# Nanobody design against ribosomal protein uL14

The target was the eukaryotic large ribosomal subunit protein uL14.

Target sequence: MAQKGKGVINGTKFRTTLGLPVGANINCADNSGAKSLCIVAVTRVRGRLNRLPSSGPGSMVLVTVKKGKPELKKKITIAIIIRQKKSWRRKDGNFVLFEDNAAVIANPKGDLKGSSIAGPVAKECADLWPKIAAIANSIL

Starting nanobody, numbered sequentially along the chain: QVQLQESGGGLVQPGGSLRLSCAASGSISSALLMGWYRQPPGKQREWVATIFFNGSTEYADSVKGRFAISRDNAKNTVYLQMNDLKPEDTAVYYCNADRRRSTSWGQGTQVTVSS

Computed backbone of the complex, before any changes:
């Protein structure tokens, strides 16, 4: 039976396969001026002690900007993962994957730096982040 | 869990300066980011400044150029130097630390900018 979760904002995250470890390069899908990001740390990790941190849709990560505006390339900033290529299983038993790995730039409260998001946003991310859900063109 | 305690708030005239401190009950060297938020009267808490584990900083547009966040890992303390204060900076200021598995908040310190 497929499960239709009503996600609690910034609360409960359904455990999925986390496909984006520290060191991963990902696209920036917003219009903030960043184009390519590298994950340098994962914050708010659950259930994994003393292991290499990984992230997935809805995770808040610390990134460096690899490609983009020069002023962005000097600093660590915060991003929220919206798509991952590595498939994961949803409660209904279906597997989901996206064509790329992507994130959007945010501040620690979850306010977005950009005003638009290119491409779809994973439902797991939209359930956790209302501001992302509000500007997403497609939630899959 | 690290406990956080803010201090240094008070009443100051426009154009004045204050330095807020956030003392932690344990080591802050493992925190991924620490920061300051503020809650103006009758408004929601808003982000002010962040310092990351590598020393990088980010600021809200409204305070950029006037405020400076810093930390002293030996004293387990994060600071917010607030210069050129304006009446709209009036708020309760909160310190925050995000560690890998936990988030900690202080109780807040009142800053009032009034002539």
């Amino acid at each position: 039976m497929a499960q239709k979760g009503k996600g609690v904002i910034n609360g409960t995250k359904f455990r999925t396969t986390l496909g984006l470890p520290v060191g991963a390069n990902i696209n920036c899908a917003d219009n903030s001026g960043a184009k390519s990001l590298c994950i340098v740390a994962v914050t708010r990790v659950r259930g994994r002690l003393n292991r290499l941190p990984s992230s997935g849709p809805g995770s808040m990560v610390l990134v460096t900007v690899k490609k983009g505006k020069p002023e962005l390339k000097k600093k660590i900033t915060i991003a929220i993962i919206i798509r991952q290529k590595k498939s994961w299983r949803r409660k209904d038993g279906n597997f989901v994957l996206f064509e790329d790995n992507a994130a959007v730039i945010a501040n620690p409260k979850g306010d977005l730096k950009g005003s638009s998001i290119a491409g779809p946003v994973a439902k797991e991310c939209a359930d956790l982040w209302p501001k992302i859900a509000a500007i997403a063109n497609s939630i899959l | 869990q690290v406990q956080l305690q803010e201090s240094g708030g008070g009443l100051v005239q426009p154009g004045g300066s204050l330095r807020l401190s956030c003392a932690a009950s344990g080591s802050i060297s493992s925190a991924l980011l620490m920061g300051w938020y503020r809650q103006p009267p009758g408004k929601q808490r808003e982000w002010v400044a962040t310092i990351f584990f590598n020393g990088s900083t980010e600021y809200a547009d409204s305070v950029k150029g006037r405020f400076a966040i810093s930390r002293d890992n030996a004293k387990n303390t994060v600071y917010l130097q607030m210069n050129d204060l304006k009446p709209e900076d009036t708020a309760v200021y909160y310190c925050n630390a995000d560690r890998r598995r936990s988030t900690s908040w202080g109780q807040g310190t009142q800053v009032t900018v009034s002539s």

All structures and binding effects described here were predicted by computation, not measured in a laboratory.

## Step 1: L33S+T50E

Binder residues Leu33 in CDR1 and Thr50 in CDR2 both packed on the target's Pro108. Against the target, the L33S+T50E variant was predicted to perform far worse than the parent sequence, here the starting nanobody. It had no reliable binding pose. A smaller polar group and a charge probably made poor partners for the nonpolar proline ring.

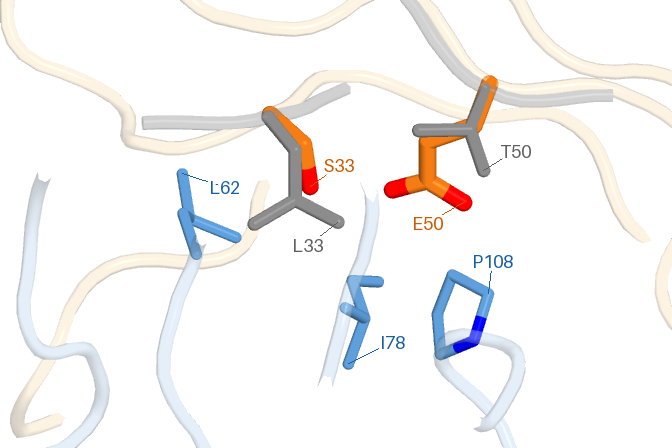
L33S+T50E laid onto the parent's pose near target Leu62, Ile78 and Pro108, with old side chains gray, new ones orange and target residues blue. Each close-up shows one of several predicted models, with close polar atoms joined by dashes; a bond that most other predictions lack is treated as absent in the text.

## Step 2: F52P+S56A

In CDR2, Phe52 lay against target Leu62, Ile76, Thr77 and Ile78, while Ser56 grazed Lys75 and Ile76. As a result of F52P+S56A, much of the predicted affinity was lost. The variant could not be placed with confidence. Proline removes the aromatic ring from a largely hydrophobic patch and constrains the backbone, either of which could have mattered.

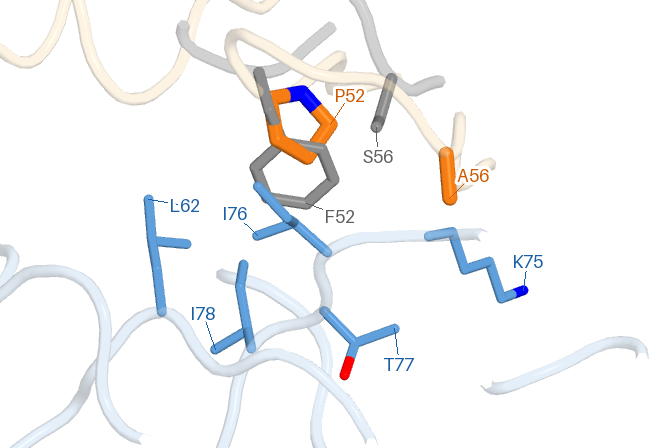
F52P+S56A with target Leu62, Lys75, Ile76, Thr77 and Ile78.

## Step 3: L32I+S56N

Leu32 in CDR1 rested on target Thr43, and Ser56 lightly touched Lys75 and Ile76. With L32I+S56N, the binder's computed affinity fell sharply. No dependable complex emerged. Isoleucine branches closer to the backbone than leucine and may have fitted differently, but the original contacts did not explain so large a drop.

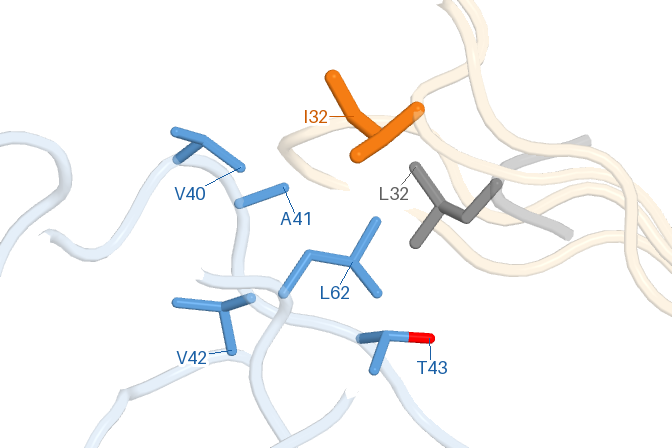
L32I with target Val40, Ala41, Val42, Thr43 and Leu62.

## Step 4: T50D+F52R

Binder Thr50 contacted target Pro108, and Phe52 covered Leu62 and the stretch from Ile76 to Ile78. Compared with the parent sequence, T50D+F52R produced far looser predicted binding. Its position on the target was uncertain. Both edits put charges against mostly nonpolar surface, where shedding water would probably have been costly.

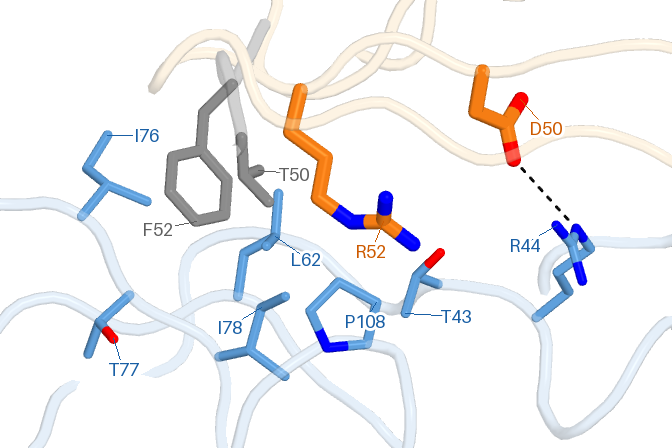
T50D+F52R with target Thr43, Arg44, Leu62, Ile76, Thr77, Ile78 and Pro108.

## Step 5: T50F+N54Y

Both edits were in CDR2, where Thr50 met target Pro108 and Asn54 met Ile76. I'd call T50F+N54Y a heavy loser for predicted binding. There was no trustworthy pose to inspect. Aromatic rings often suit such nonpolar partners, so the added bulk may have been the difficulty.

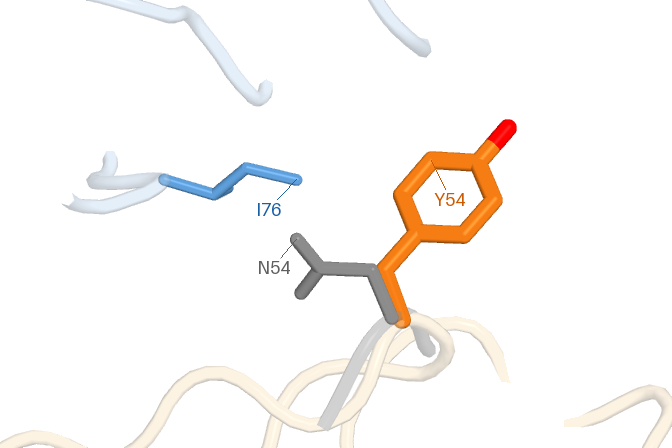
N54Y laid onto the parent's pose beside target Ile76.

## Step 6: N54E+E58I

Binder Asn54 packed on target Ile76, and Glu58, also in CDR2, lay against Thr77 and hydrogen-bonded to it. The N54E+E58I variant was predicted to perform far worse than the parent sequence. It did not settle convincingly on the target. Isoleucine could not make the side-chain hydrogen bond, and Glu54 brought a charge near Ile76, but the two effects could not be separated.

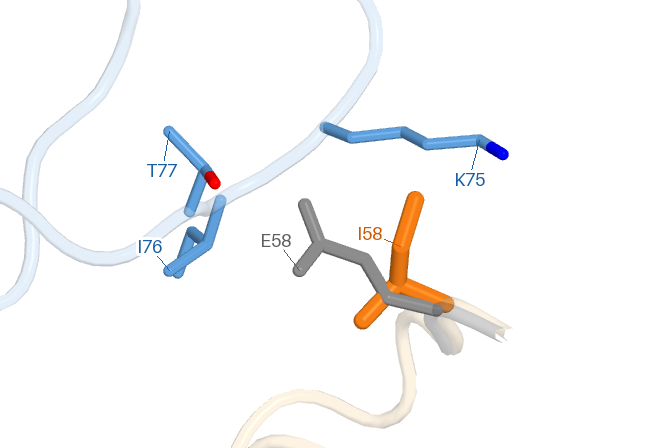
E58I laid onto the parent's pose near target Lys75, Ile76 and Thr77.

## Step 7: E58Y+R99Y

Binder Glu58 hydrogen-bonded to target Thr77, while Arg99 in CDR3 only brushed Thr43 and Arg44. As a result of E58Y+R99Y, predicted affinity was neither appreciably gained nor lost, and the parent sequence was kept.

The nanobody adopted a different pose. Tyr58 packed on target Thr43 and Leu62 and hydrogen-bonded to the Arg44 backbone, whereas Tyr99 had no steady partner. The new arrangement apparently replaced the old one without improving on it.

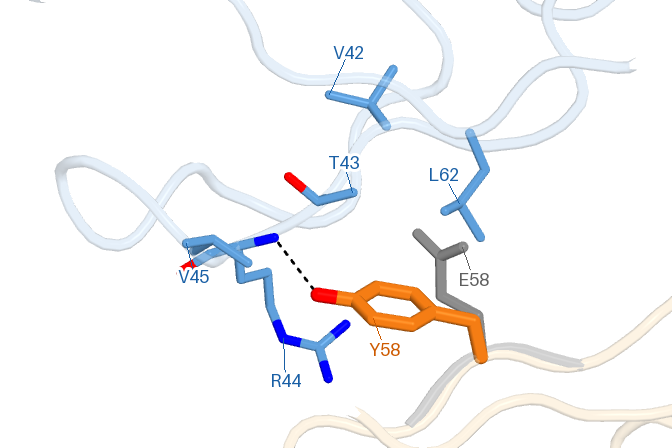
E58Y, with the old binder laid onto the new pose, near target Val42, Thr43, Arg44, Val45 and Leu62.

## Step 8: L32Y+R101K

Binder Leu32 sat against target Thr43, and Arg101 in CDR3 against Leu49. With L32Y+R101K, modelled affinity fell steeply. The docking was too uncertain to give contacts. Lysine preserved the charge at 101, while tyrosine may have been too large at 32, although neither edit was tested alone.

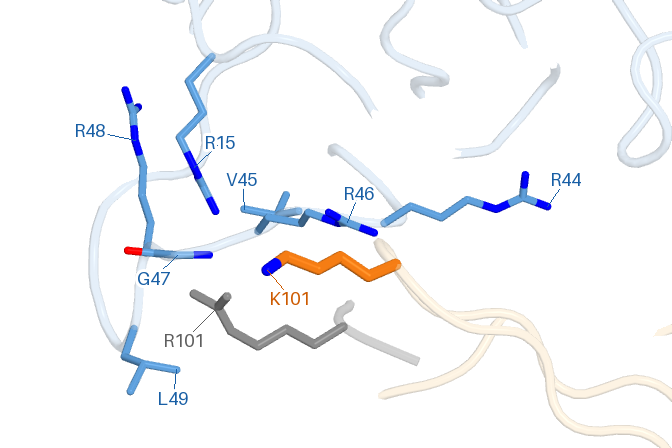
R101K laid onto the parent's pose near target Arg15 and the stretch from Arg44 to Leu49.

## Step 9: L32V+E58D

These edits shortened binder Leu32, which touched target Thr43, and Glu58, which hydrogen-bonded to Thr77. Relative to the parent sequence, L32V+E58D produced much looser computed binding. No credible pose was found. Valine might have fallen short of Thr43, making this another poor result for a pair that replaced Leu32.

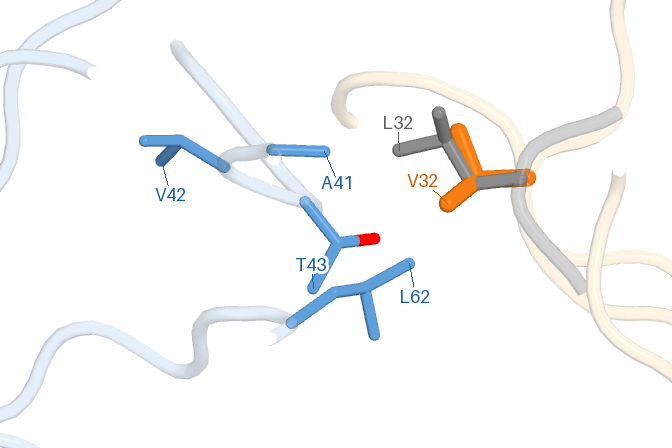
L32V laid onto the parent's pose near target Ala41, Val42, Thr43 and Leu62.

## Step 10: S56D+E58D

Binder Ser56 skimmed target Lys75 and Ile76, and Glu58 held its hydrogen bond to Thr77. I'd call S56D+E58D a winner for predicted binding, and it became the parent sequence.

Asp56 packed on target Lys75 and hydrogen-bonded to the Ile76 backbone, and binder Thr57 gained a backbone hydrogen bond to Lys75. Asp58 had no steady contact. The closer grip around position 56 probably outweighed the lost Thr77 bond. Since E58D was tolerated here, L32V became the likelier cause of the drop in step 9.

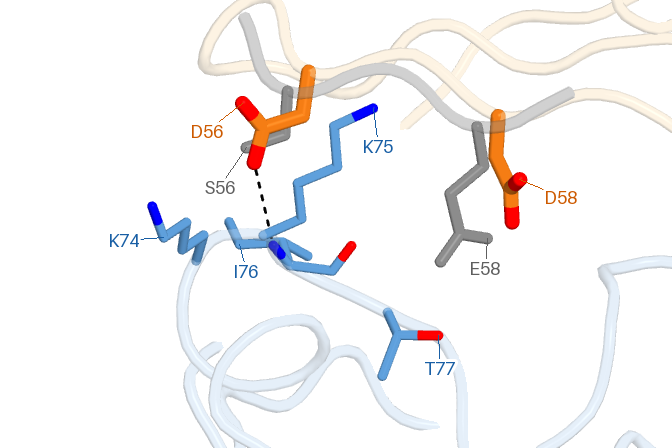
S56D+E58D with target Lys74, Lys75, Ile76 and Thr77.

## Step 11: F52Y+R101L

Binder Phe52 still covered target Leu62, Ile76, Thr77 and Ile78. Arg101 now packed on Gly47 and Leu49 and hydrogen-bonded to the Gly47 backbone. Against the target, the F52Y+R101L variant was predicted to perform far worse than the parent sequence. Its binding mode was unresolved. The tyrosine hydroxyl may have fitted the hydrophobic patch poorly, and leucine could not supply the arginine's hydrogen bond.

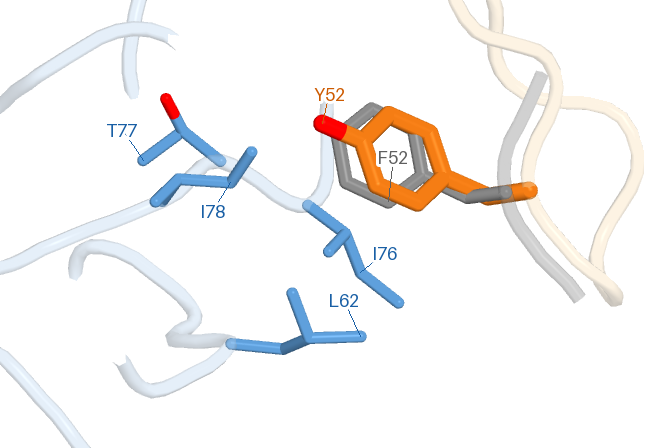
F52Y laid onto the parent's pose near target Leu62, Ile76, Thr77 and Ile78.

## Step 12: L32F+T57N

Binder Leu32 contacted target Ala41 and Thr43, and Thr57 in CDR2 bonded to Lys75 through its backbone. As a result of L32F+T57N, a great deal of predicted affinity was lost. The variant lacked a well-defined pose. Asparagine could in principle have kept a backbone bond, so suspicion again fell on position 32, where leucine's particular shape seemed to matter.

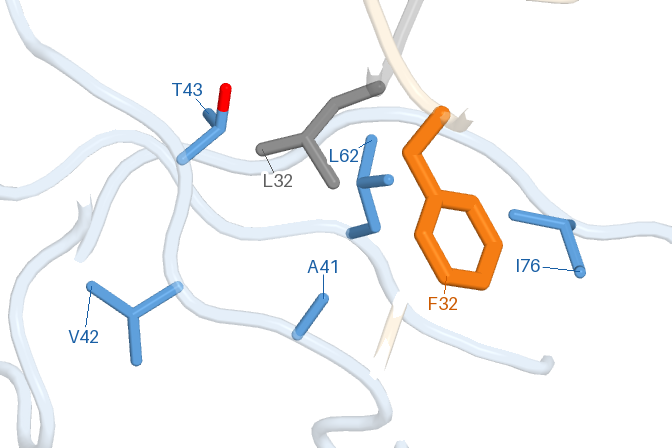
L32F with target Ala41, Val42, Thr43, Leu62 and Ile76.

## Step 13: N54Q+D98E

Binder Asn54 packed on target Ile76, and Asp98 in CDR3 formed a salt bridge with Arg44. With N54Q+D98E, which lengthened each side chain by one carbon, computed affinity rose. Both edits entered the parent sequence.

The pose shifted. Gln54 packed on target Lys75 and Ile76 and hydrogen-bonded to the Ile76 backbone, while Glu98 rested on Thr43 without the former salt bridge. Binder Asp56 gained a salt bridge to Lys75, Leu32 moved from Thr43 onto Leu62 and Ile76, and Leu33 and Thr50 left Pro108. The benefit probably came from this reseating around Lys75 and Ile76, so it could not be assigned to one edit.

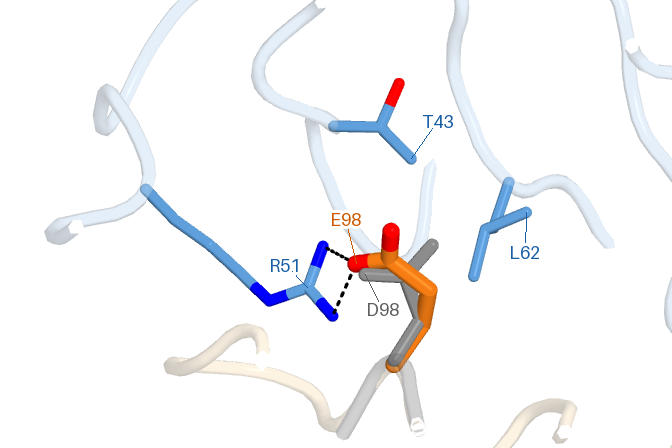
D98E, with the old binder laid onto the new pose, near target Thr43, Arg51 and Leu62.

## Step 14: R101Q+S102Y

In CDR3, Arg101 now only grazed target Arg51, and Ser102 had no steady contact. Compared with the parent sequence, R101Q+S102Y produced roughly equivalent predicted binding and was not carried forward.

Gln101 packed on target Leu49 and Leu52 and hydrogen-bonded to the Leu49 backbone, and Tyr102 lay against Gly47 and Leu49. Binder Gln1 also reached Leu49, Leu32 touched Val40, and Tyr37 hydrogen-bonded to Arg44. These added contacts did not explain the unchanged result.

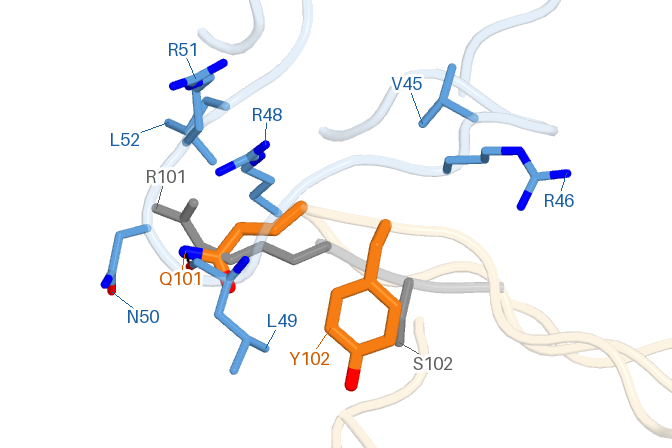
R101Q+S102Y with target Val45, Arg46 and the stretch from Arg48 to Leu52.

## Step 15: F53I+D58Q

In CDR2, Phe53 had only glancing contact with target Ile76, as did Asp58 with Asn107. I'd call F53I+D58Q a winner for modelled binding, and the pair joined the parent sequence.

Ile53 packed on target Ile76, while Gln58 lightly touched Ile78, Asn107 and Pro108. The compact aliphatic side chain may have fitted Ile76 better than the ring did. Removing a charge near nonpolar residues at 58 could also have helped.

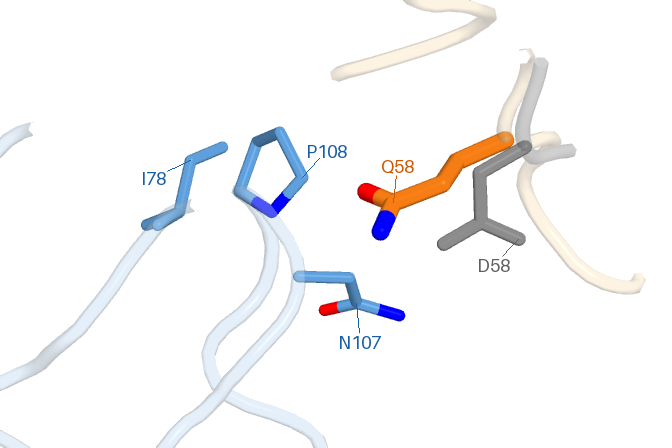
D58Q with target Ile78, Asn107 and Pro108.

## Step 16: Q54D+T103S

Binder Gln54 packed on target Lys75 and Ile76 and hydrogen-bonded to the Ile76 backbone. Thr103 in CDR3 brushed Arg44 and Val45. The Q54D+T103S variant was predicted to perform worse than the parent sequence, which was retained.

The pose shifted, Asp54 formed a salt bridge with target Lys75, and Ser103 had no steady contact. The salt bridge apparently did not repay the lost packing and backbone bond, perhaps because binder Asp56 had already been pairing with that lysine.

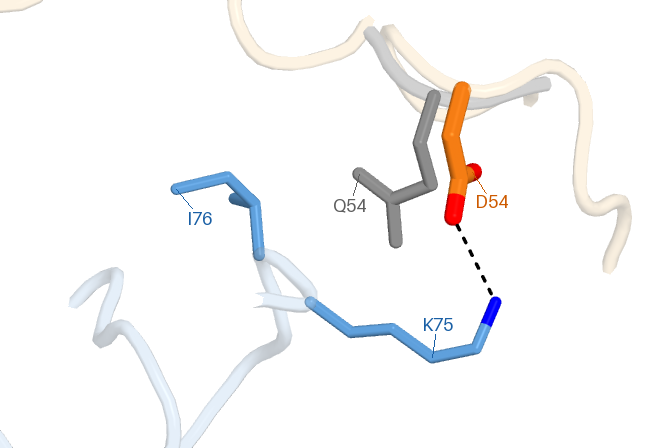
Q54D with target Lys75 and Ile76.

## The final design and what the target favored

The best design came from step 15 and differed from the start by F53I+N54Q+S56D+E58Q+D98E. It had a confidently modelled interface and was predicted to bind far better than the starting nanobody.

Final sequence: QVQLQESGGGLVQPGGSLRLSCAASGSISSALLMGWYRQPPGKQREWVATIFIQGDTQYADSVKGRFAISRDNAKNTVYLQMNDLKPEDTAVYYCNAERRRSTSWGQGTQVTVSS

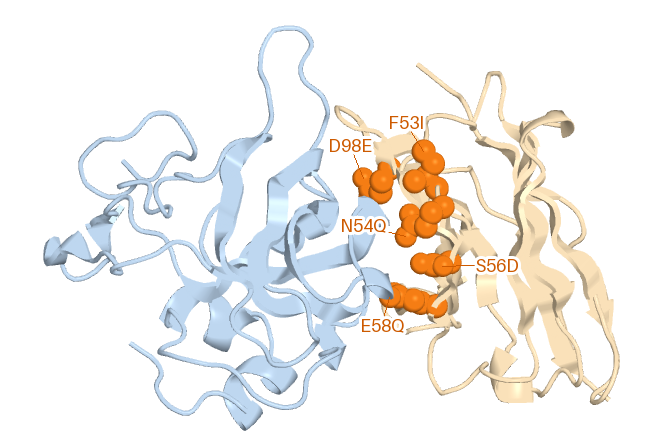
The whole final complex, with the target pale blue, the binder pale orange and side chains that differ from the start as orange spheres.

The predictions favored hydrophobic cover of target Leu62, Ile76 and Ile78. Binder Leu32 packed on Leu62 and Ile76, Leu33 on Leu62 and Ile78, Phe52 on Ile76 through Ile78, and Ile53 on Ile76. Framework Trp47, never edited, covered Asn107 and Pro108.

Beside that patch, they favored an acid at binder position 56 to pair with target Lys75, and a long, neutral amide at 54 to reach the Ile76 backbone. Glutamine suited the lightly engaged position 58, and Glu98 sat against target Thr43. The starting bonds from binder 58 to Thr77 and from 98 to Arg44 were dispensable, and extra CDR3 contacts around Leu49 brought no predicted gain.

The predictions argued against replacing binder Leu32 or Phe52, even conservatively. They also disfavored serine at 33, an acid or phenylalanine at 50, and an acid or tyrosine at 54. Because every edit was tested in a pair, these preferences remained inferences, best supported where several different replacements fared badly.